# Walking a Minibinder Across UPF0125 Protein Lsai_1036

The target is UPF0125 protein Lsai_1036, from Legionellaceae.

Target sequence: MIKVEVVYVPVTKAVVHRALDLKPGATVSDALHASEIYEIHPETRGYSVGIFSKQVSLAHVLKEGDRIEIYRPLILDPKESRRKKANVLSEKNKI

Starting binder sequence: SLQDYPSGGERLLVLMVENAKIEHGEMSDEQVKVLRYLFRGYSLKQLRDNAKFFKKQIKEVDPDSPLGKIFKAVLKAIKERIKIKKKELAQ

Every structure and every verdict on binding below was computed, with each verdict resting on how good the modelled interface looked; nothing was measured.

## Trial 1: M to F at position 16

The first edit was M to F at position 16, in the binder's first helix. In the starting design, which was also the first working design, M16 lay against V9, a loop residue of the target.

Binding to the target under this edit was predicted to be impaired. F16 made only faint contact with V9, although the neighboring L15 now reached the target's Y71. Both M and F are nonpolar, so polarity is not the issue. A likely reason is shape: the rigid ring may fit beside V9 less well than the flexible M chain. The working design stayed as it was.

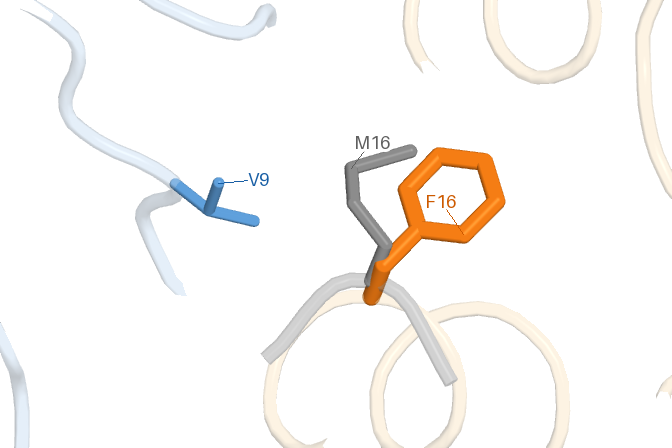
Close-up of M to F at position 16, with the target's V9 in blue, the old side chain in gray and the new one in orange; the old binder is laid onto the new pose. In every panel, a dashed line is a polar contact in that particular model; only those that persist from model to model count as bonds in the text.

## Trial 2: L to M at position 15, with Y to R at position 37

Two edits came together: L to M at position 15 in helix 1, and Y to R at position 37 in helix 2. L15 had rested against the target's V9 and R72, and its backbone hydrogen-bonded to R72. Y37 had hydrogen-bonded to the target's E5 and H17, and also lay against V7 and R67.

For this pair, binding to the target was predicted to be higher. M15 kept all of L15's contacts and added Y71. R37 kept only H17, far fewer contacts than Y37 had. The binder's placement also changed, bringing R11 against the target's L74 and giving N19 a hydrogen bond to the backbone of K13. The pair cannot be split here, but one inference is that the flexible M chain suits the mostly nonpolar patch around V9 and Y71. Both edits were carried forward into the new working design.

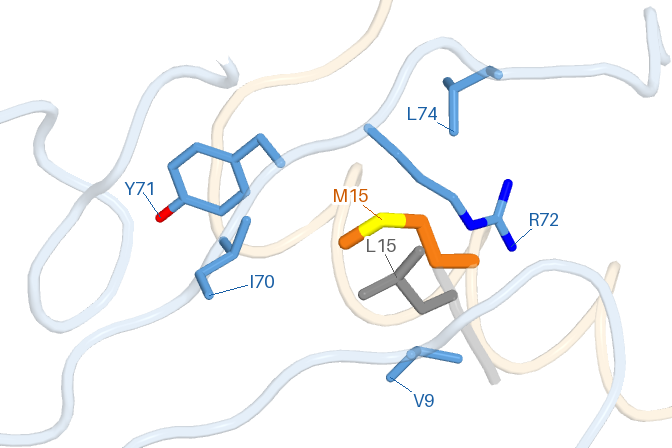
Close-up of L to M at position 15, with the target's V9, I70, Y71, R72 and L74; the old binder is laid onto the new pose.

## Trial 3: R to A at position 11, with K to D at position 21

These two edits, R to A at position 11 and K to D at position 21, both fell in helix 1. R11 lay along the target's Y71 and L74, while K21 only grazed L76.

With the binder edited this way, it was predicted to bind the target much less strongly. A11 had little left to offer L74, and D21 had no lasting contact with the target. The placement changed too: I22 moved off V11 and L38 off V7, while L2 gained Y71 and M15 gained L74. Losing the long R chain probably hurt, but this trial alone could not say how much of the drop belonged to either edit. Neither was kept.

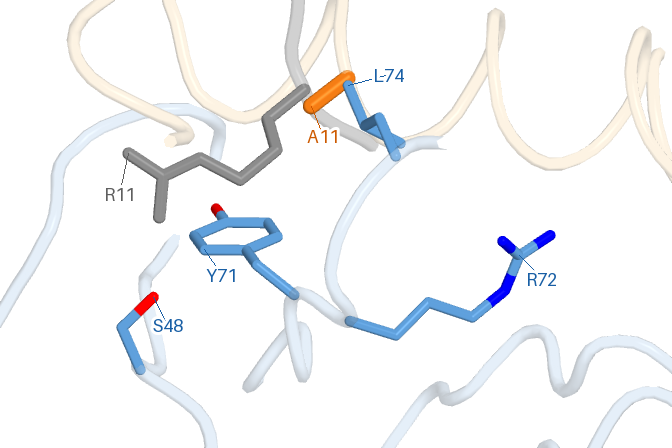
Close-up of R to A at position 11 in the paired edit, with the target's S48, Y71, R72 and L74.

## Trial 4: L to Y at position 38

The edit was L to Y at position 38, in helix 2. L38 rested its side chain against V7, on a strand of the target, and its backbone hydrogen-bonded to R67.

As a result of this edit, much affinity toward the target was predicted to be lost. The model did not settle on a trustworthy placement of the binder, so there are no new contacts to interpret. Y is larger than L and carries a polar hydroxyl, and either feature may be unwelcome here. The working design still had L38.

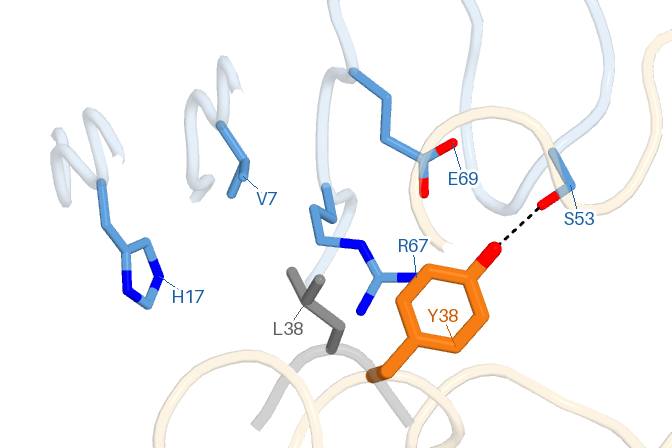
Close-up of L to Y at position 38, with the target's V7, H17, S53, R67 and E69.

## Trial 5: R to F at position 37

This edit, R to F at position 37, revisited one of the two positions changed in trial 2. In the working design, R37 lay against the target's H17.

The predicted call for R to F at position 37 was worse, by a wide margin. F37 still lay against H17, so the local contact survived. Elsewhere, R11 left L74, and N19 exchanged V9 and the backbone of K13 for V11, R72 and the backbone of T12. What F cannot supply is positive charge, which may matter with the acidic E5 of the target nearby. R37 stayed.

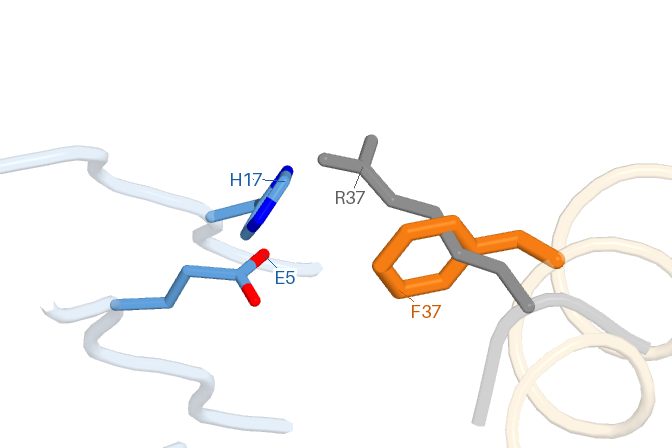
Close-up of R to F at position 37, with the target's E5 and H17.

## Trial 6: V to P at position 14

The edit was V to P at position 14, inside helix 1. V14 sat against L74, a loop residue of the target.

The predicted affinity class for this edit was compromised, and badly so. P14 still touched L74, yet the binder's placement changed: R11 moved from L74 to S53, and N19 lost both V9 and its bond to the backbone of K13. P cannot donate a backbone hydrogen bond and tends to disrupt helices, so the likely harm was to the helix that carries most of this interface, not to the contact at position 14 itself. V14 was retained.

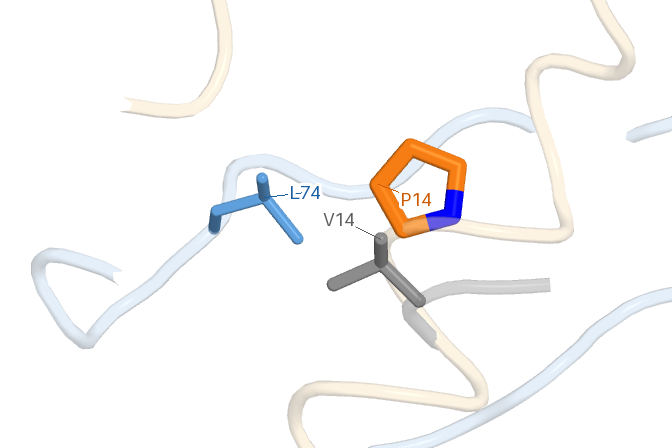
Close-up of V to P at position 14, with the target's L74.

## Trial 7: L to W at position 67

The edit was L to W at position 67, in helix 4. L67 sat at the edge of the interface, in faint contact with the target's L76 and S81.

Binding to the target under this edit was predicted to be impaired. That is surprising on contacts alone: W67 lay firmly against L76 and P78, and I22 gained L76 as well. The contacts don't explain the result. It is a useful caution that a larger side chain touching more of the target need not make a better binder. L67 remained in the working design.

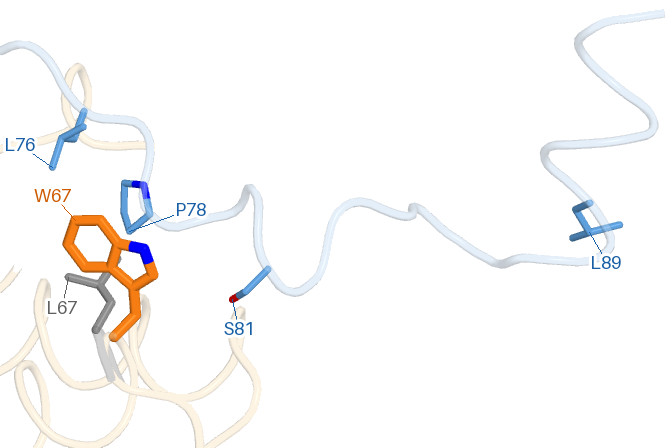
Close-up of L to W at position 67, with the target's L76, P78, S81 and L89.

## Trial 8: R to A at position 11

Here R to A at position 11 was made alone, without the change at position 21 that accompanied it in trial 3. R11 lay against the target's Y71 and L74.

For this single edit, binding to the target was predicted to be far lower. A11 kept some contact with Y71, and its backbone bonded to S53, but L74 was lost. N19 also gave up V9 and the backbone of K13. The short A side chain has neither the reach nor the charge of R, which is the probable reason. This trial shows that losing R11 is enough for a large predicted drop; it doesn't clear K21D of blame in trial 3. R11 was kept.

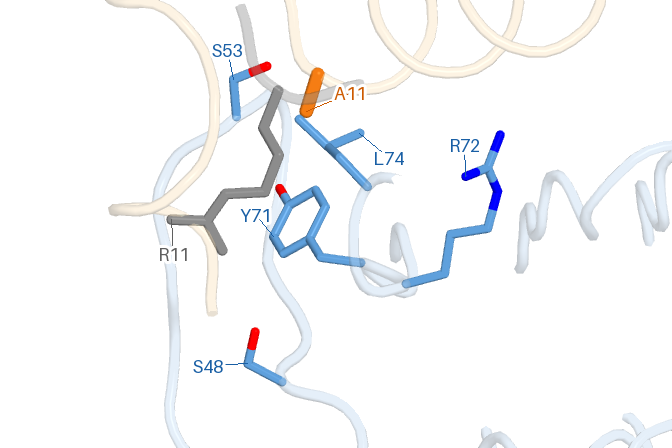
Close-up of R to A at position 11 as a single edit, with the target's S48, S53, Y71, R72 and L74.

## Trial 9: V to F at position 14

The edit was V to F at position 14, where trial 6 had placed P. V14 touched the target's L74.

With the binder edited this way, it was predicted to bind the target less strongly. F14 covered more of the target, reaching L74, L76 and P78. Meanwhile R11 lost L74, and N19 lost V9 and the backbone of K13, taking up V11, R72 and the backbone of T12 instead. The extra bulk of F may have gained local contact at the expense of its neighbors. V14 stayed in place.

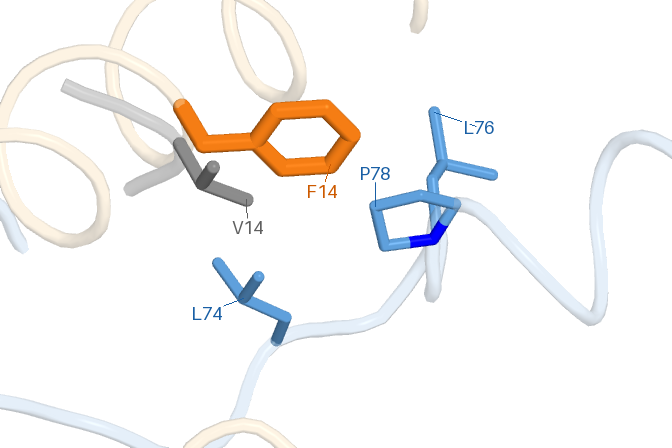
Close-up of V to F at position 14, with the target's L74, L76 and P78.

## Trial 10: N to S at position 19

The edit was N to S at position 19, in helix 1. N19 lay against the target's V9, and its side chain hydrogen-bonded to the backbone of P10 and K13.

As a result of this edit, affinity toward the target was predicted to be lost. S19 kept a single hydrogen bond, to the backbone of V11, and no longer rested on V9. Farther away, R40 of the binder lost its salt bridge with the target's E5. S is shorter than N, so it probably could not span this loop as well. N19 was retained.

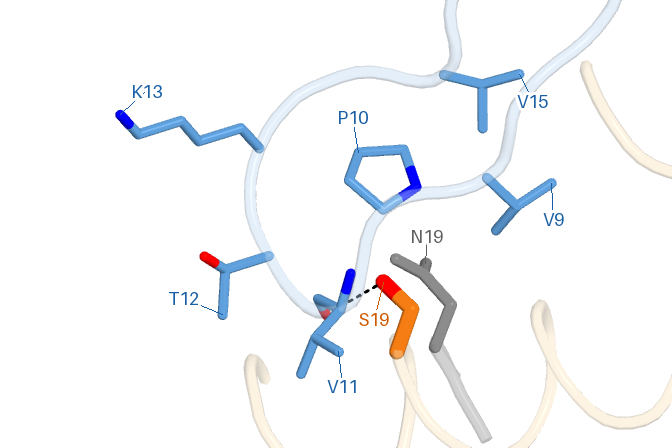
Close-up of N to S at position 19, with the target's V9, P10, V11, T12, K13 and V15.

## Trial 11: M to Q at position 15

The edit was M to Q at position 15, the other position changed in trial 2. M15 lay against the target's V9, Y71 and R72, with a backbone hydrogen bond to R72.

The predicted call for M to Q at position 15 was worse, and heavily so. Q15 kept every one of those contacts and even added a side-chain hydrogen bond to the backbone of R72. Q is about as long as M but polar, so the likely cost was placing a polar group against the nonpolar surfaces of V9 and Y71. The working design kept M15.

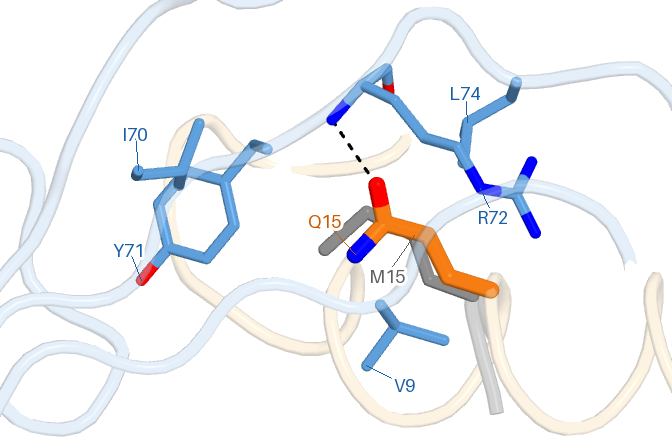
Close-up of M to Q at position 15, with the target's V9, I70, Y71, R72 and L74.

## Trial 12: F to N at position 71

The edit was F to N at position 71, in helix 4. F71 had no lasting contact with the target.

The predicted affinity class for this edit was compromised. N71 didn't touch the target either, but the binder's placement changed: G9 lost its backbone bond to S53, R11 lost L74 and N19 lost V9. A large nonpolar residue away from the interface often helps hold a small protein together, so the polar N may have weakened the binder's own packing. F71 remained.

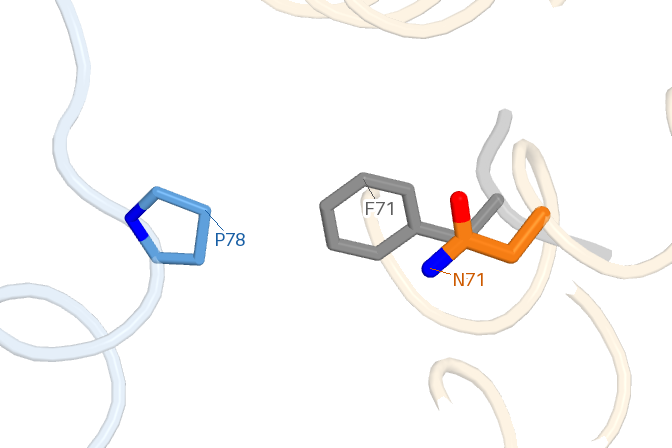
Close-up of F to N at position 71, with the target's P78.

## Trial 13: V to F at position 17, with V to E at position 34

Two edits came together: V to F at position 17 in helix 1, and V to E at position 34 in helix 2. V17 barely met the target's L76, while V34 rested on V15, a nonpolar loop residue.

Binding to the target under this pair was predicted to be severely impaired. F17 had no lasting contact with the target. E34 stayed against V15 and gained a hydrogen bond to H17, but R11 again lost L74. Setting a charged group against V15 may have been costly, though the trial cannot divide the blame between the edits. Both were dropped.

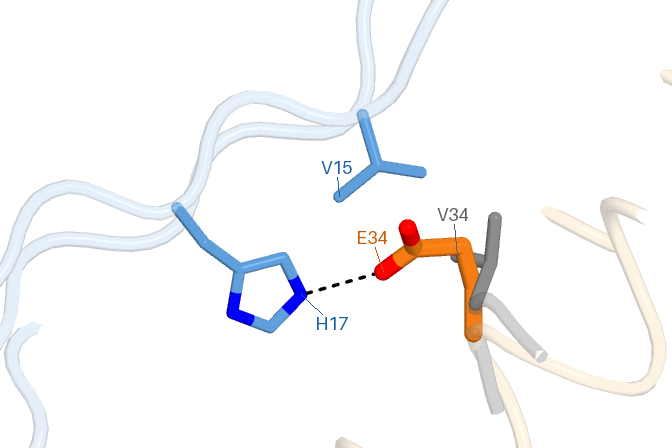
Close-up of V to E at position 34 in the paired edit, with the target's V15 and H17; the old binder is laid onto the new pose.

## Trial 14: Q to D at position 46

The edit was Q to D at position 46, in helix 3. Q46 only skimmed the target's F52 and S53.

For this edit, binding to the target was predicted to be higher. D46 had no lasting contact with the target at all, and L38 moved off V7. The contacts don't explain the gain. D46 joined the working design.

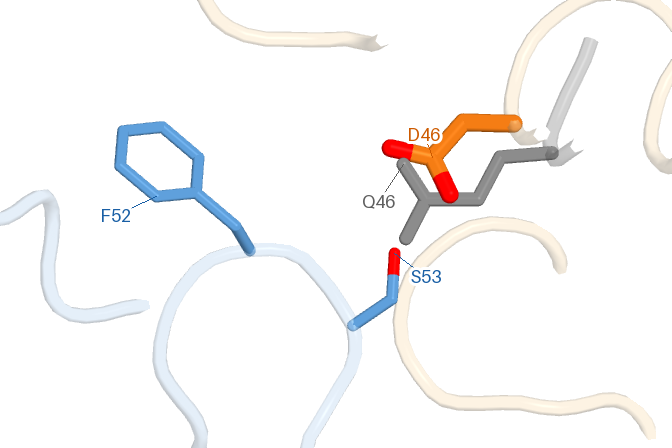
Close-up of Q to D at position 46, with the target's F52 and S53.

## Trial 15: N to H at position 19

The edit was N to H at position 19, where trial 10 had tried S. N19 lay against the target's V9 and hydrogen-bonded to the backbone of P10, V11 and K13.

With the binder edited this way, it was predicted to bind the target more strongly. H19 kept one of those hydrogen bonds, to P10, and rested against both V9 and V15. Elsewhere, L2 and V61 reached P78, and K21 reached L76. H is larger than N and aromatic yet still able to hydrogen-bond, which probably suits a loop offering both nonpolar side chains and backbone groups. H19 was carried forward.

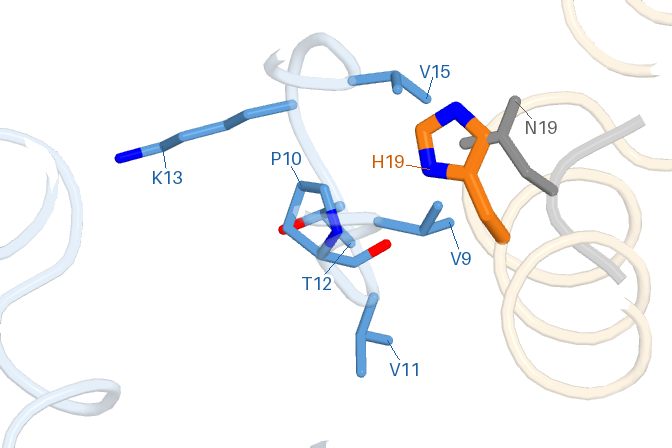
Close-up of N to H at position 19, with the target's V9, P10, V11, T12, K13 and V15.

## Trial 16: E to K at position 23

The edit was E to K at position 23, near the end of helix 1. E23 lay against the target's T12, and its side chain hydrogen-bonded to the backbone of K13.

As a result of this edit, affinity toward the target was predicted to be lost. K23 still touched T12 and bonded to its backbone, but the link to K13 was gone, as was the backbone bond between the binder's R40 and the target's R67. The likely reason is charge: E suits the neighborhood of the positive K13, whereas K would be repelled by it. E23 was kept.

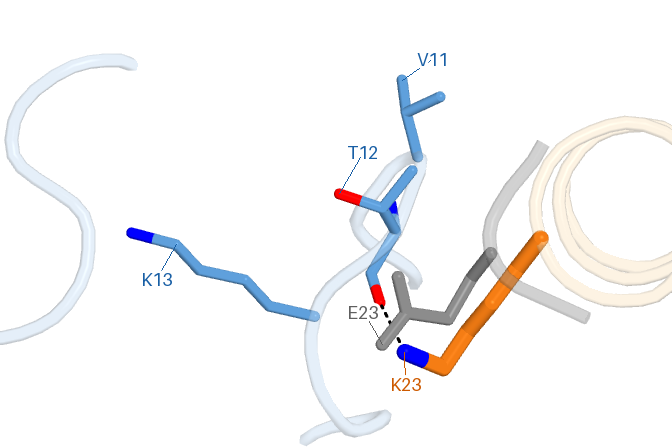
Close-up of E to K at position 23, with the target's V11, T12 and K13.

## The best design

The best design overall was the one reached in trial 15. It carries M15, H19, R37 and D46, and was predicted to bind far more strongly than the start.

Final binder sequence: SLQDYPSGGERLLVMMVEHAKIEHGEMSDEQVKVLRRLFRGYSLKDLRDNAKFFKKQIKEVDPDSPLGKIFKAVLKAIKERIKIKKKELAQ

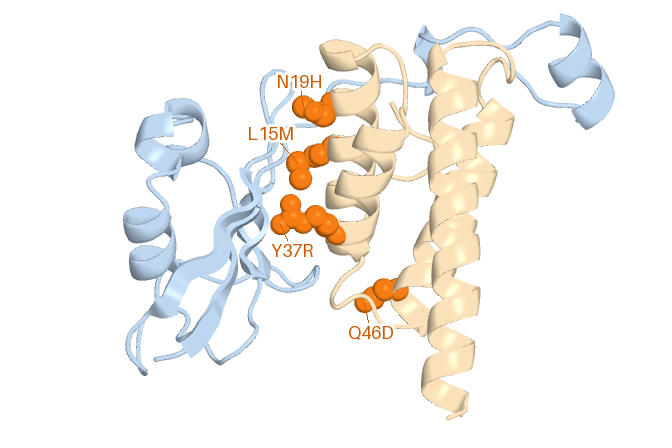
The whole final complex, with the target in pale blue, the binder in pale orange and the side chains that differ from the start as orange spheres.

## What this target wants from a binder

The predictions favor a first helix that lies along the target's V9 to K13 loop and its Y71 to L76 stretch. Position 11 needs the long, charged R. Position 14 favors the compact V over F or, worse, P. Position 15 wants a flexible nonpolar chain: M was favored over Q, though its advantage over L was seen only alongside the change at position 37. Position 16 favors M over F. Position 19 rewards a side chain that combines size with hydrogen bonding, with H ahead of N and N ahead of S. Position 23 favors negative charge beside K13. E18, never edited, forms a modelled salt bridge with R72 and is a sensible residue to keep.

On the second helix, position 37 favors R over F, and position 38 favors L over Y. V34 is best left nonpolar, with some doubt because its only edit came paired. D at position 46 was favored for reasons the contacts don't show.

What to avoid is polarity against V9 and Y71, positive charge beside K13, helix breakers in helix 1, and bulk added merely to touch more of the target. Residues that never meet the target, such as F71, deserve protection too.